# Designing a minibinder against an Acinetobacter DUF2187 protein

How do you grip a surface that is oily in some places and polar in others? This site on a DUF2187 domain-containing protein from Acinetobacter mixes hydrophobic side chains with hydroxyls, charges and exposed backbone. Covering an oily group is generally favorable, but covering a polar one strips away its water, a cost the binder has to repay.

The target sequence is: MELESTEDFLIGDTVVLDTAVLSATLKPFEGIYNVLEVYENTVCVLIELGTLTLNKKFVRHATVAELHAKRRLTEAEHAVAEVS

The starting binder, 93 residues long, is: GYIFNVIVLRDRNGNRLFSFLYEDGDEVTEIALGYDKNGRLLSAYVYYSEDDYEEVSWSELSESVRKAWIEYVKKNRGKPDFANVKVDAEELQ

All structures and binding effects here come from computation, not measurement. Each candidate is made from the best design so far, called the reference, and compared with it. Changes always refer to binder residues.

At the start, the binder's second strand pairs with a target strand through backbone hydrogen bonds to the target's Thr51 and Thr53. Binder Ile7 and Leu9 rest against hydrophobic side chains, while binder Ser19, Glu30, Tyr47 and Glu50 meet the target's largely helical stretch from Ser23 to Lys27.

## 1. Candidate V8I

How does V8I change affinity for the target? The prediction is that it raises it, and this candidate becomes the reference.

Position 8 lies in the binder's pairing strand, where valine and isoleucine make the same backbone hydrogen bond with target Thr53. The contacts therefore do not explain the gain. Both side chains suit a strand, and the extra carbon may improve local packing.

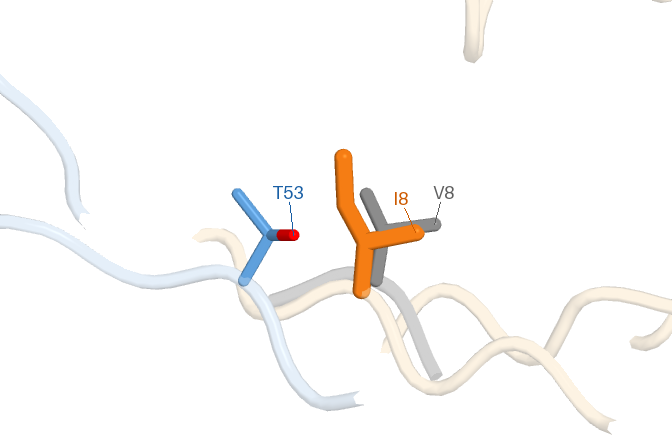
V8I is shown beside target Thr53, with the old side chain gray, the new one orange and the target blue. Only one of the repeated predictions is pictured each time, with dashes for its possible hydrogen bonds; only those that persist from model to model count as bonds in the text.

## 2. Candidate E30H

Can you say whether the binder attaches better after E30H? No, it is predicted to attach far less well, so Glu30 stays.

From the binder's fourth strand, Glu30 hydrogen-bonds to target Ser23 and Thr25 and to the backbone of Ala24 and Thr25. Histidine only grazes Thr25, and binder Tyr47 also loses its contact with target Ala24. A carboxylate can accept several hydrogen bonds at once, an arrangement the ring probably cannot reproduce.

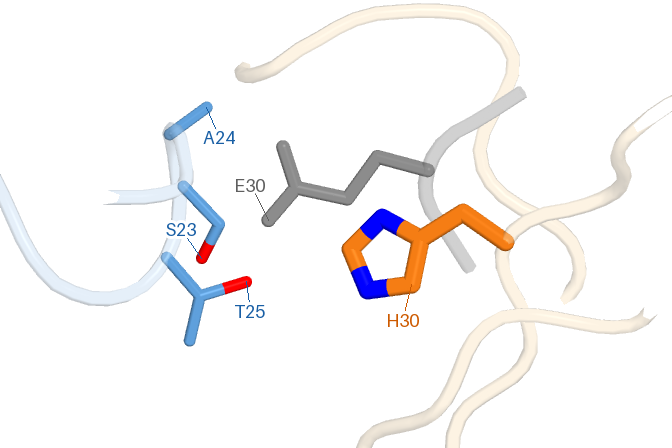
E30H is shown with target Ser23, Ala24 and Thr25.

## 3. Candidate S49V

Does S49V reduce the binder's affinity? No, predicted affinity seems steady, and the reference stands.

Ser49, in the binder's fifth strand, only brushes target Ala24, and valine makes no lasting contact. Neighboring binder Glu50 loses its packing and salt bridge with target Lys27, which suggests that this charge pair contributes little.

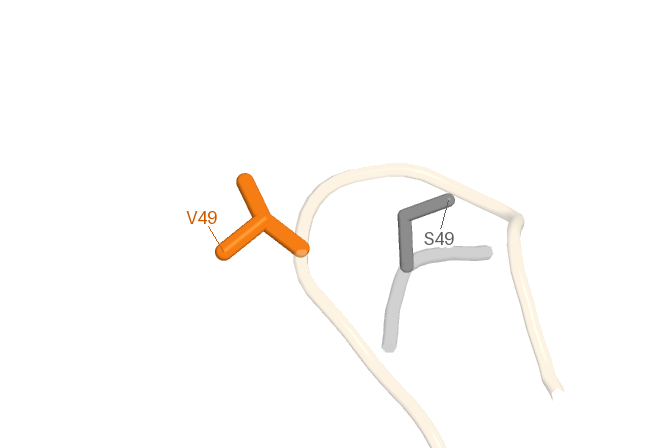
S49V is shown with no target residue near enough to be drawn.

## 4. Candidate E50P

Does E50P make the binder stickier? No, it is modelled as about equally sticky, and the change is not kept.

Proline in this binder loop gives up the salt bridge to target Lys27, but still lies against that lysine and also reaches target Ala24. The added packing may offset the loss, or the bridge may be worth little, as is common near water.

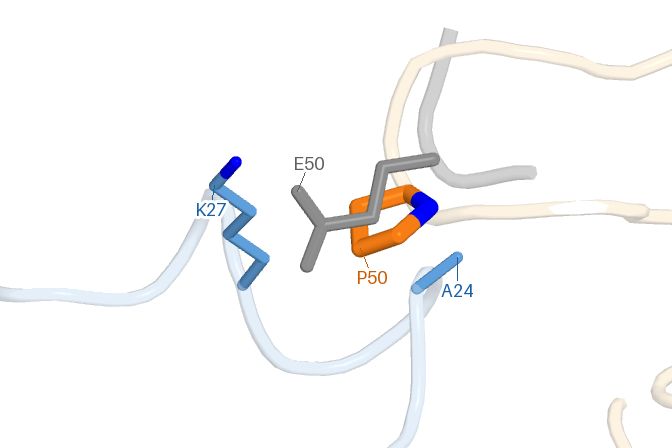
E50P is shown with target Ala24 and Lys27.

## 5. Candidate I8H

What does I8H do to affinity? Computed affinity falls sharply, so the reference keeps Ile8.

Where Ile8 bonds to the backbone of target Thr53, this candidate has no reliable placement on the target at all. Histidine has the same backbone groups but is more polar and lacks beta branching, so it may support the pairing strand poorly.

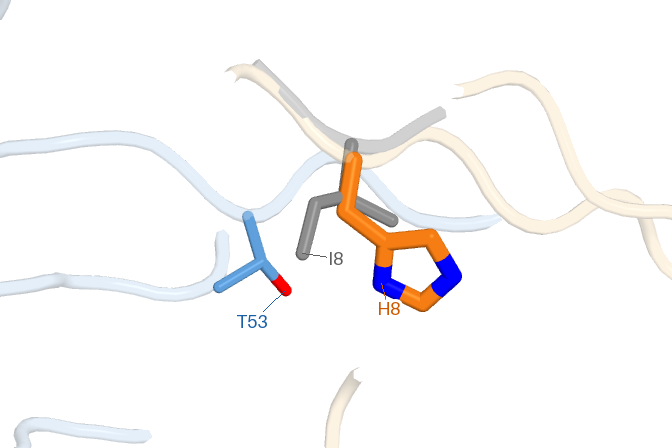
I8H is shown with target Thr53.

## 6. Candidate I8Q and S19L

Would you say the binder attaches better after I8Q and S19L? No, it is expected to attach much less well, and both changes are dropped.

In the reference, binder Ile8 pairs with target Thr53, while Ser19 in the binder's third strand touches and hydrogen-bonds to target Thr25. The candidate cannot be placed with confidence. Glutamine puts another polar side chain at position 8, and leucine removes the hydroxyl at 19. Either or both could be responsible.

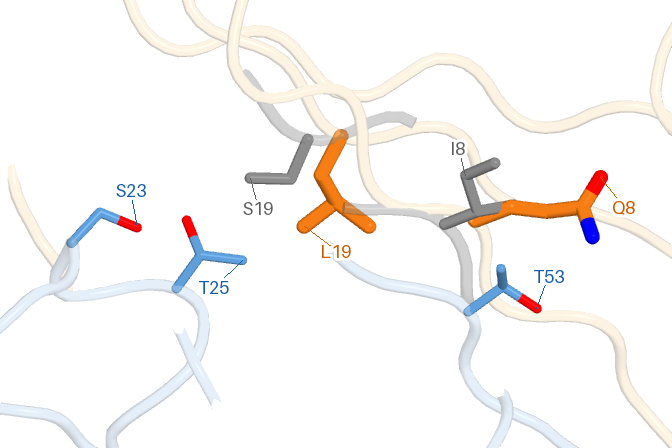
I8Q and S19L are shown with target Ser23, Thr25 and Thr53.

## 7. Candidate R12F

Does R12F weaken binding? No, predicted affinity increases, and this candidate becomes the reference, carrying V8I with it.

Arg12, in the loop after the binder's pairing strand, hydrogen-bonds to the backbone of target Glu48. Phenylalanine instead settles against target Leu46, Leu49 and Gly50, and its backbone bonds to that of Leu49. The ring probably helps by covering an oily patch, while the new bond extends the backbone pairing.

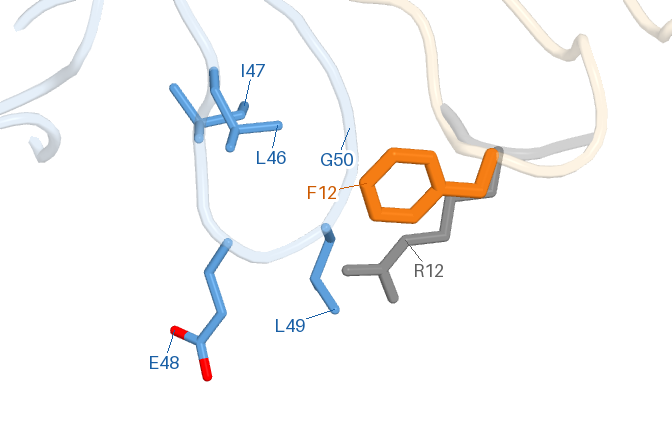
R12F is shown with target Leu46 through Gly50.

## 8. Candidate I7S and D81K

Do I7S and D81K make the binder stickier? No, it is predicted to be about as sticky as before, and neither is carried forward.

Binder Ile7, in the pairing strand, contacts target Leu26, Leu52 and Leu54, and the smaller serine loses Leu52. In a binder loop, Asp81 hardly reaches target Thr53, whereas lysine lies against target Tyr39 and Thr53 and forms a salt bridge with Glu37. Binder Glu30 also gains packing against target Thr25. A loss and a gain may cancel, but neither change is tested alone.

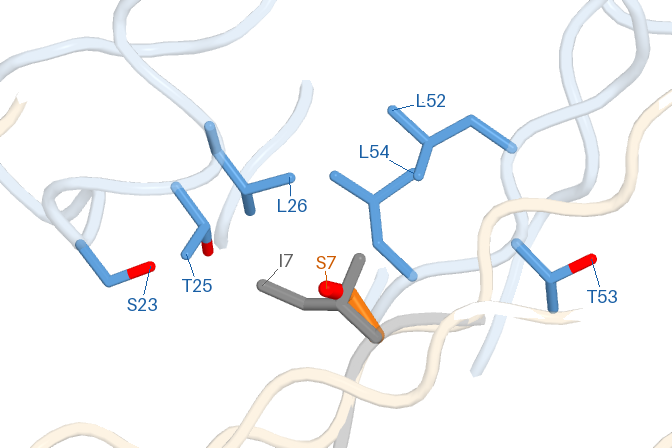
I7S is shown with target residues including Leu26, Leu52 and Leu54.

## 9. Candidate I7K and D11S

How do I7K and D11S affect affinity? They are predicted to lower it greatly, and the reference stands.

Both lie in the binder's pairing strand, where Ile7 meets the target's leucines and Asp11 only skims target Leu49 and Gly50. No dependable bound arrangement emerges for the candidate. Burying a charged lysine among leucines is a plausible cause, costlier than a small neutral serine, though D11S may contribute.

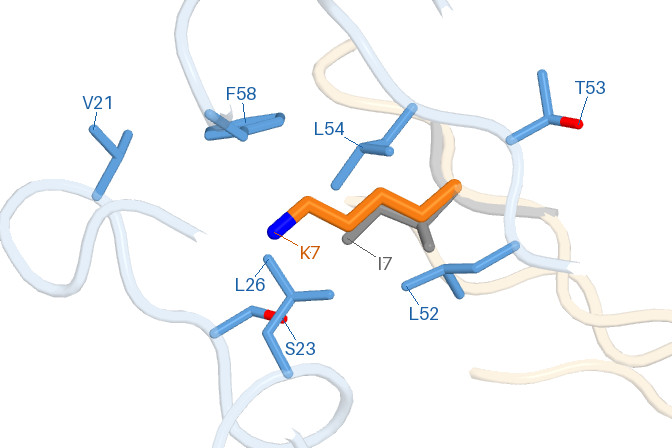
I7K is laid onto the reference's pose, with target residues including Leu26, Leu52, Leu54 and Phe58.

## 10. Candidate F12D

Can you tell whether the binder attaches better after F12D? No, it attaches less well in the model, so Phe12 stays.

Aspartate in this binder loop keeps the backbone bond and contact with target Leu49 but loses Leu46 and Gly50. Since the bond survives, the advantage of phenylalanine seems to lie at least partly in its broad hydrophobic face.

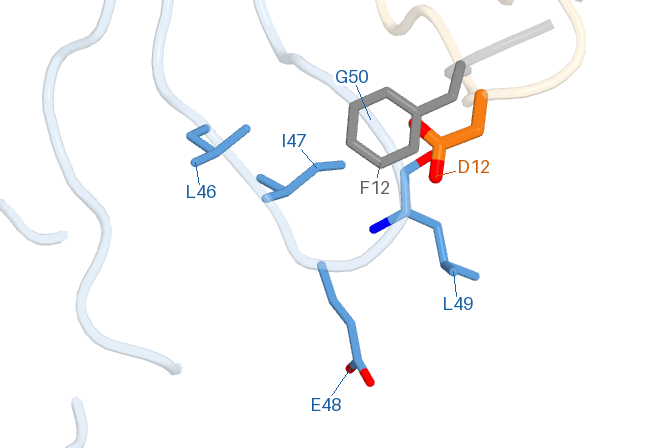
F12D is shown with target Leu46 through Gly50.

## 11. Candidate F12W and E30R

Do F12W and E30R reduce affinity? Yes, computed affinity decreases, and both are set aside.

Binder Trp12 keeps the contacts of phenylalanine, reaches target Thr51 and adds hydrogen bonds to the backbone of target Glu48 and Leu49. Binder Arg30, however, retains only a bond to target Thr25 from the glutamate's network. Given E30H, that loss is the likelier cause, and the value of tryptophan alone remains unknown.

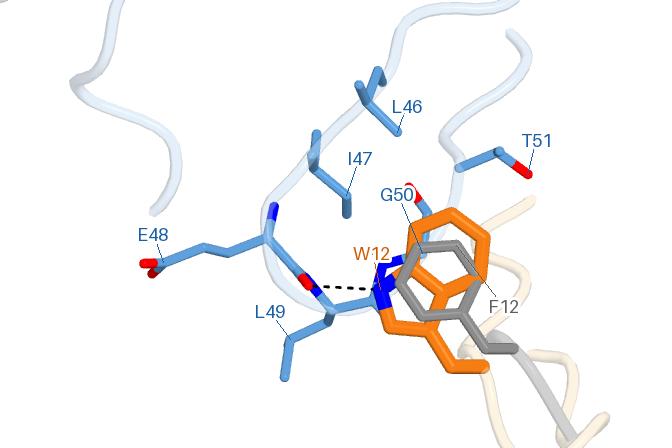
F12W is shown with target Leu46 through Thr51.

## 12. Candidate E30M

Does E30M make the binder stickier? No, it is predicted to be less sticky, and the reference keeps Glu30.

Methionine is flexible and of similar length, yet it makes only glancing contact with target Thr25, and the hydrogen bonds to the target's helical stretch vanish. This single change points to the carboxylate as what matters at position 30.

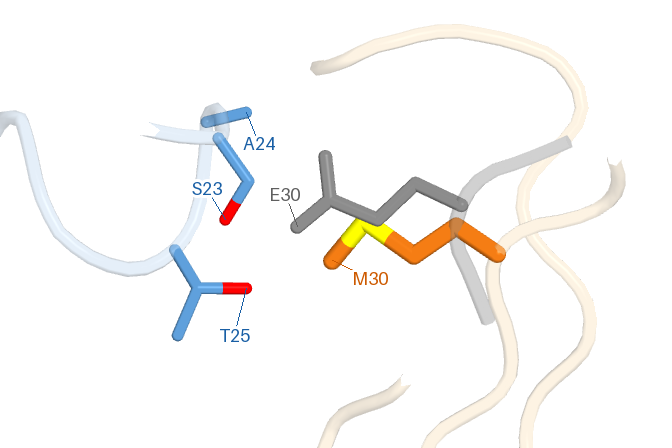
E30M is shown with target Ser23, Ala24 and Thr25.

## 13. Candidate S19H

How does S19H change affinity? It is expected to lower it, so Ser19 stays.

Like serine, histidine at this third-strand position touches and hydrogen-bonds to target Thr25. The difference appears nearby, where binder Glu30 loses its packing against target Ser23 and Ala24 and its bond to the Thr25 backbone. The larger ring probably crowds the glutamate, so a change can keep its own contacts while spoiling a neighbor's.

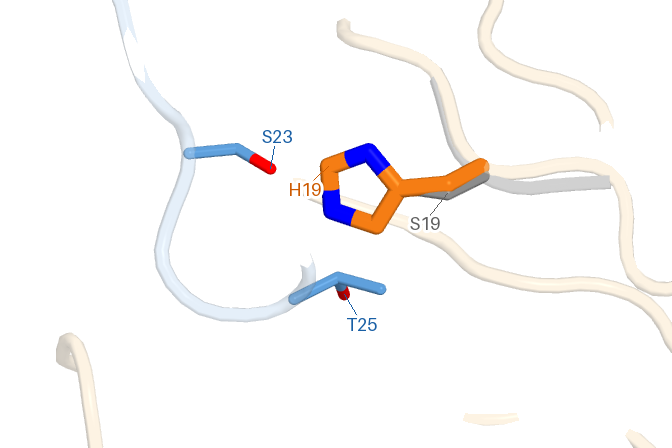
S19H is shown with target Ser23 and Thr25.

## 14. Candidate N5D and D81G

Could you say whether the binder attaches better after N5D and D81G? Yes, it is predicted to attach better, and both changes enter the reference.

At binder loop position 5, aspartate turns a hydrogen bond with target Lys57 into a salt bridge and keeps the contact with target Phe58. Binder Gly81 gives up the faint touch of aspartate on target Thr53, while adjacent binder Pro80 now rests on target Tyr39. The charge pair, a more pliable loop or both could account for the gain.

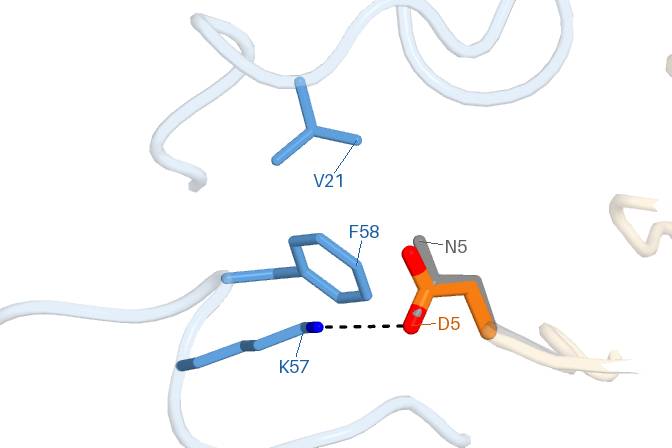
N5D is shown with target Val21, Lys57 and Phe58.

## 15. Candidate L21H

Does L21H cost the binder affinity? No, modelled affinity holds about steady, and the reference keeps Leu21.

Leucine at this position in the binder's third strand has no persistent contact with the target. Histidine reaches target Ser23, but a touch without a hydrogen bond apparently adds little here.

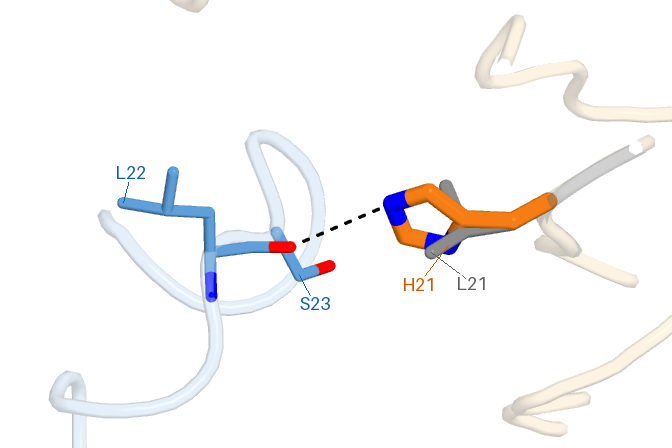
L21H is shown with target Leu22 and Ser23.

## 16. Candidate G34S and G81D

Do G34S and G81D make the binder stickier? No, it is computed to be about equally sticky, and neither is adopted.

Position 34, in the binder's fourth strand, makes no lasting target contact as glycine or serine. Restoring binder Asp81 brings back its faint touch on target Thr53, and binder Pro80 loses target Tyr39. This suggests that N5D matters more in the earlier pair, although G34S prevents a clean comparison.

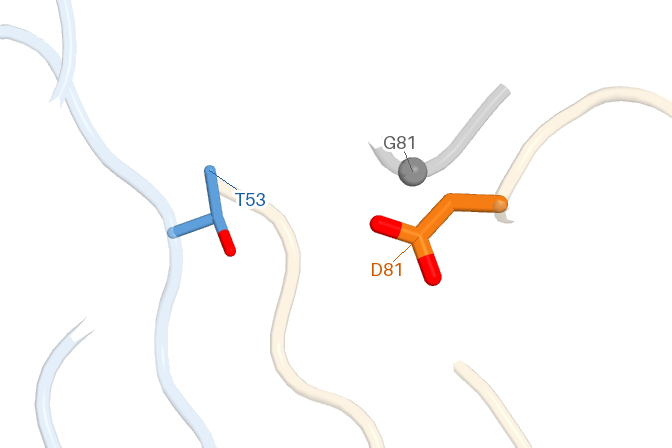
G81D is shown with target Thr53.

## The resulting design

The best design is candidate 14, which carries N5D, V8I, R12F and D81G. It is predicted to bind far better than the start, and its interface is modelled with confidence.

Its sequence is: GYIFDVIILRDFNGNRLFSFLYEDGDEVTEIALGYDKNGRLLSAYVYYSEDDYEEVSWSELSESVRKAWIEYVKKNRGKPGFANVKVDAEELQ

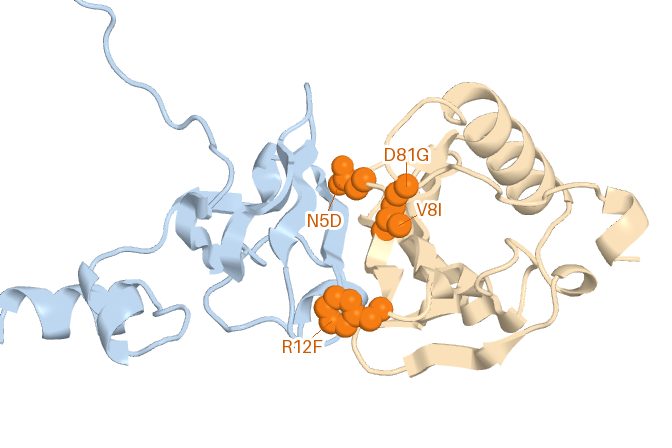
The final complex is shown with the target pale blue, the binder pale orange and side chains that differ from the start as orange spheres.

## What this target wants

The predictions favor a binder strand whose backbone at positions 8 and 10 pairs with target Thr53 and Thr51. Isoleucine does best among the residues tried at 8. On either side, binder Ile7 covers target Leu26 and Leu54, and binder Leu9, never varied, covers target Ile47 and Leu52. Position 12 favors an aromatic ring against target Leu46, Leu49 and Gly50.

On the polar side, they favor glutamate at binder position 30, bonded to target Ser23, Ala24 and Thr25, with a small serine beside it at 19. Aspartate at 5, opposite target Lys57, probably helps too. Binder positions 21, 34, 49, 50 and 81 appear tolerant of the changes tried.

The predictions argue against replacing the binder's Glu30, putting bulk at 19, a charge at 12 or a polar side chain at 8, and, less certainly, a charge at 7.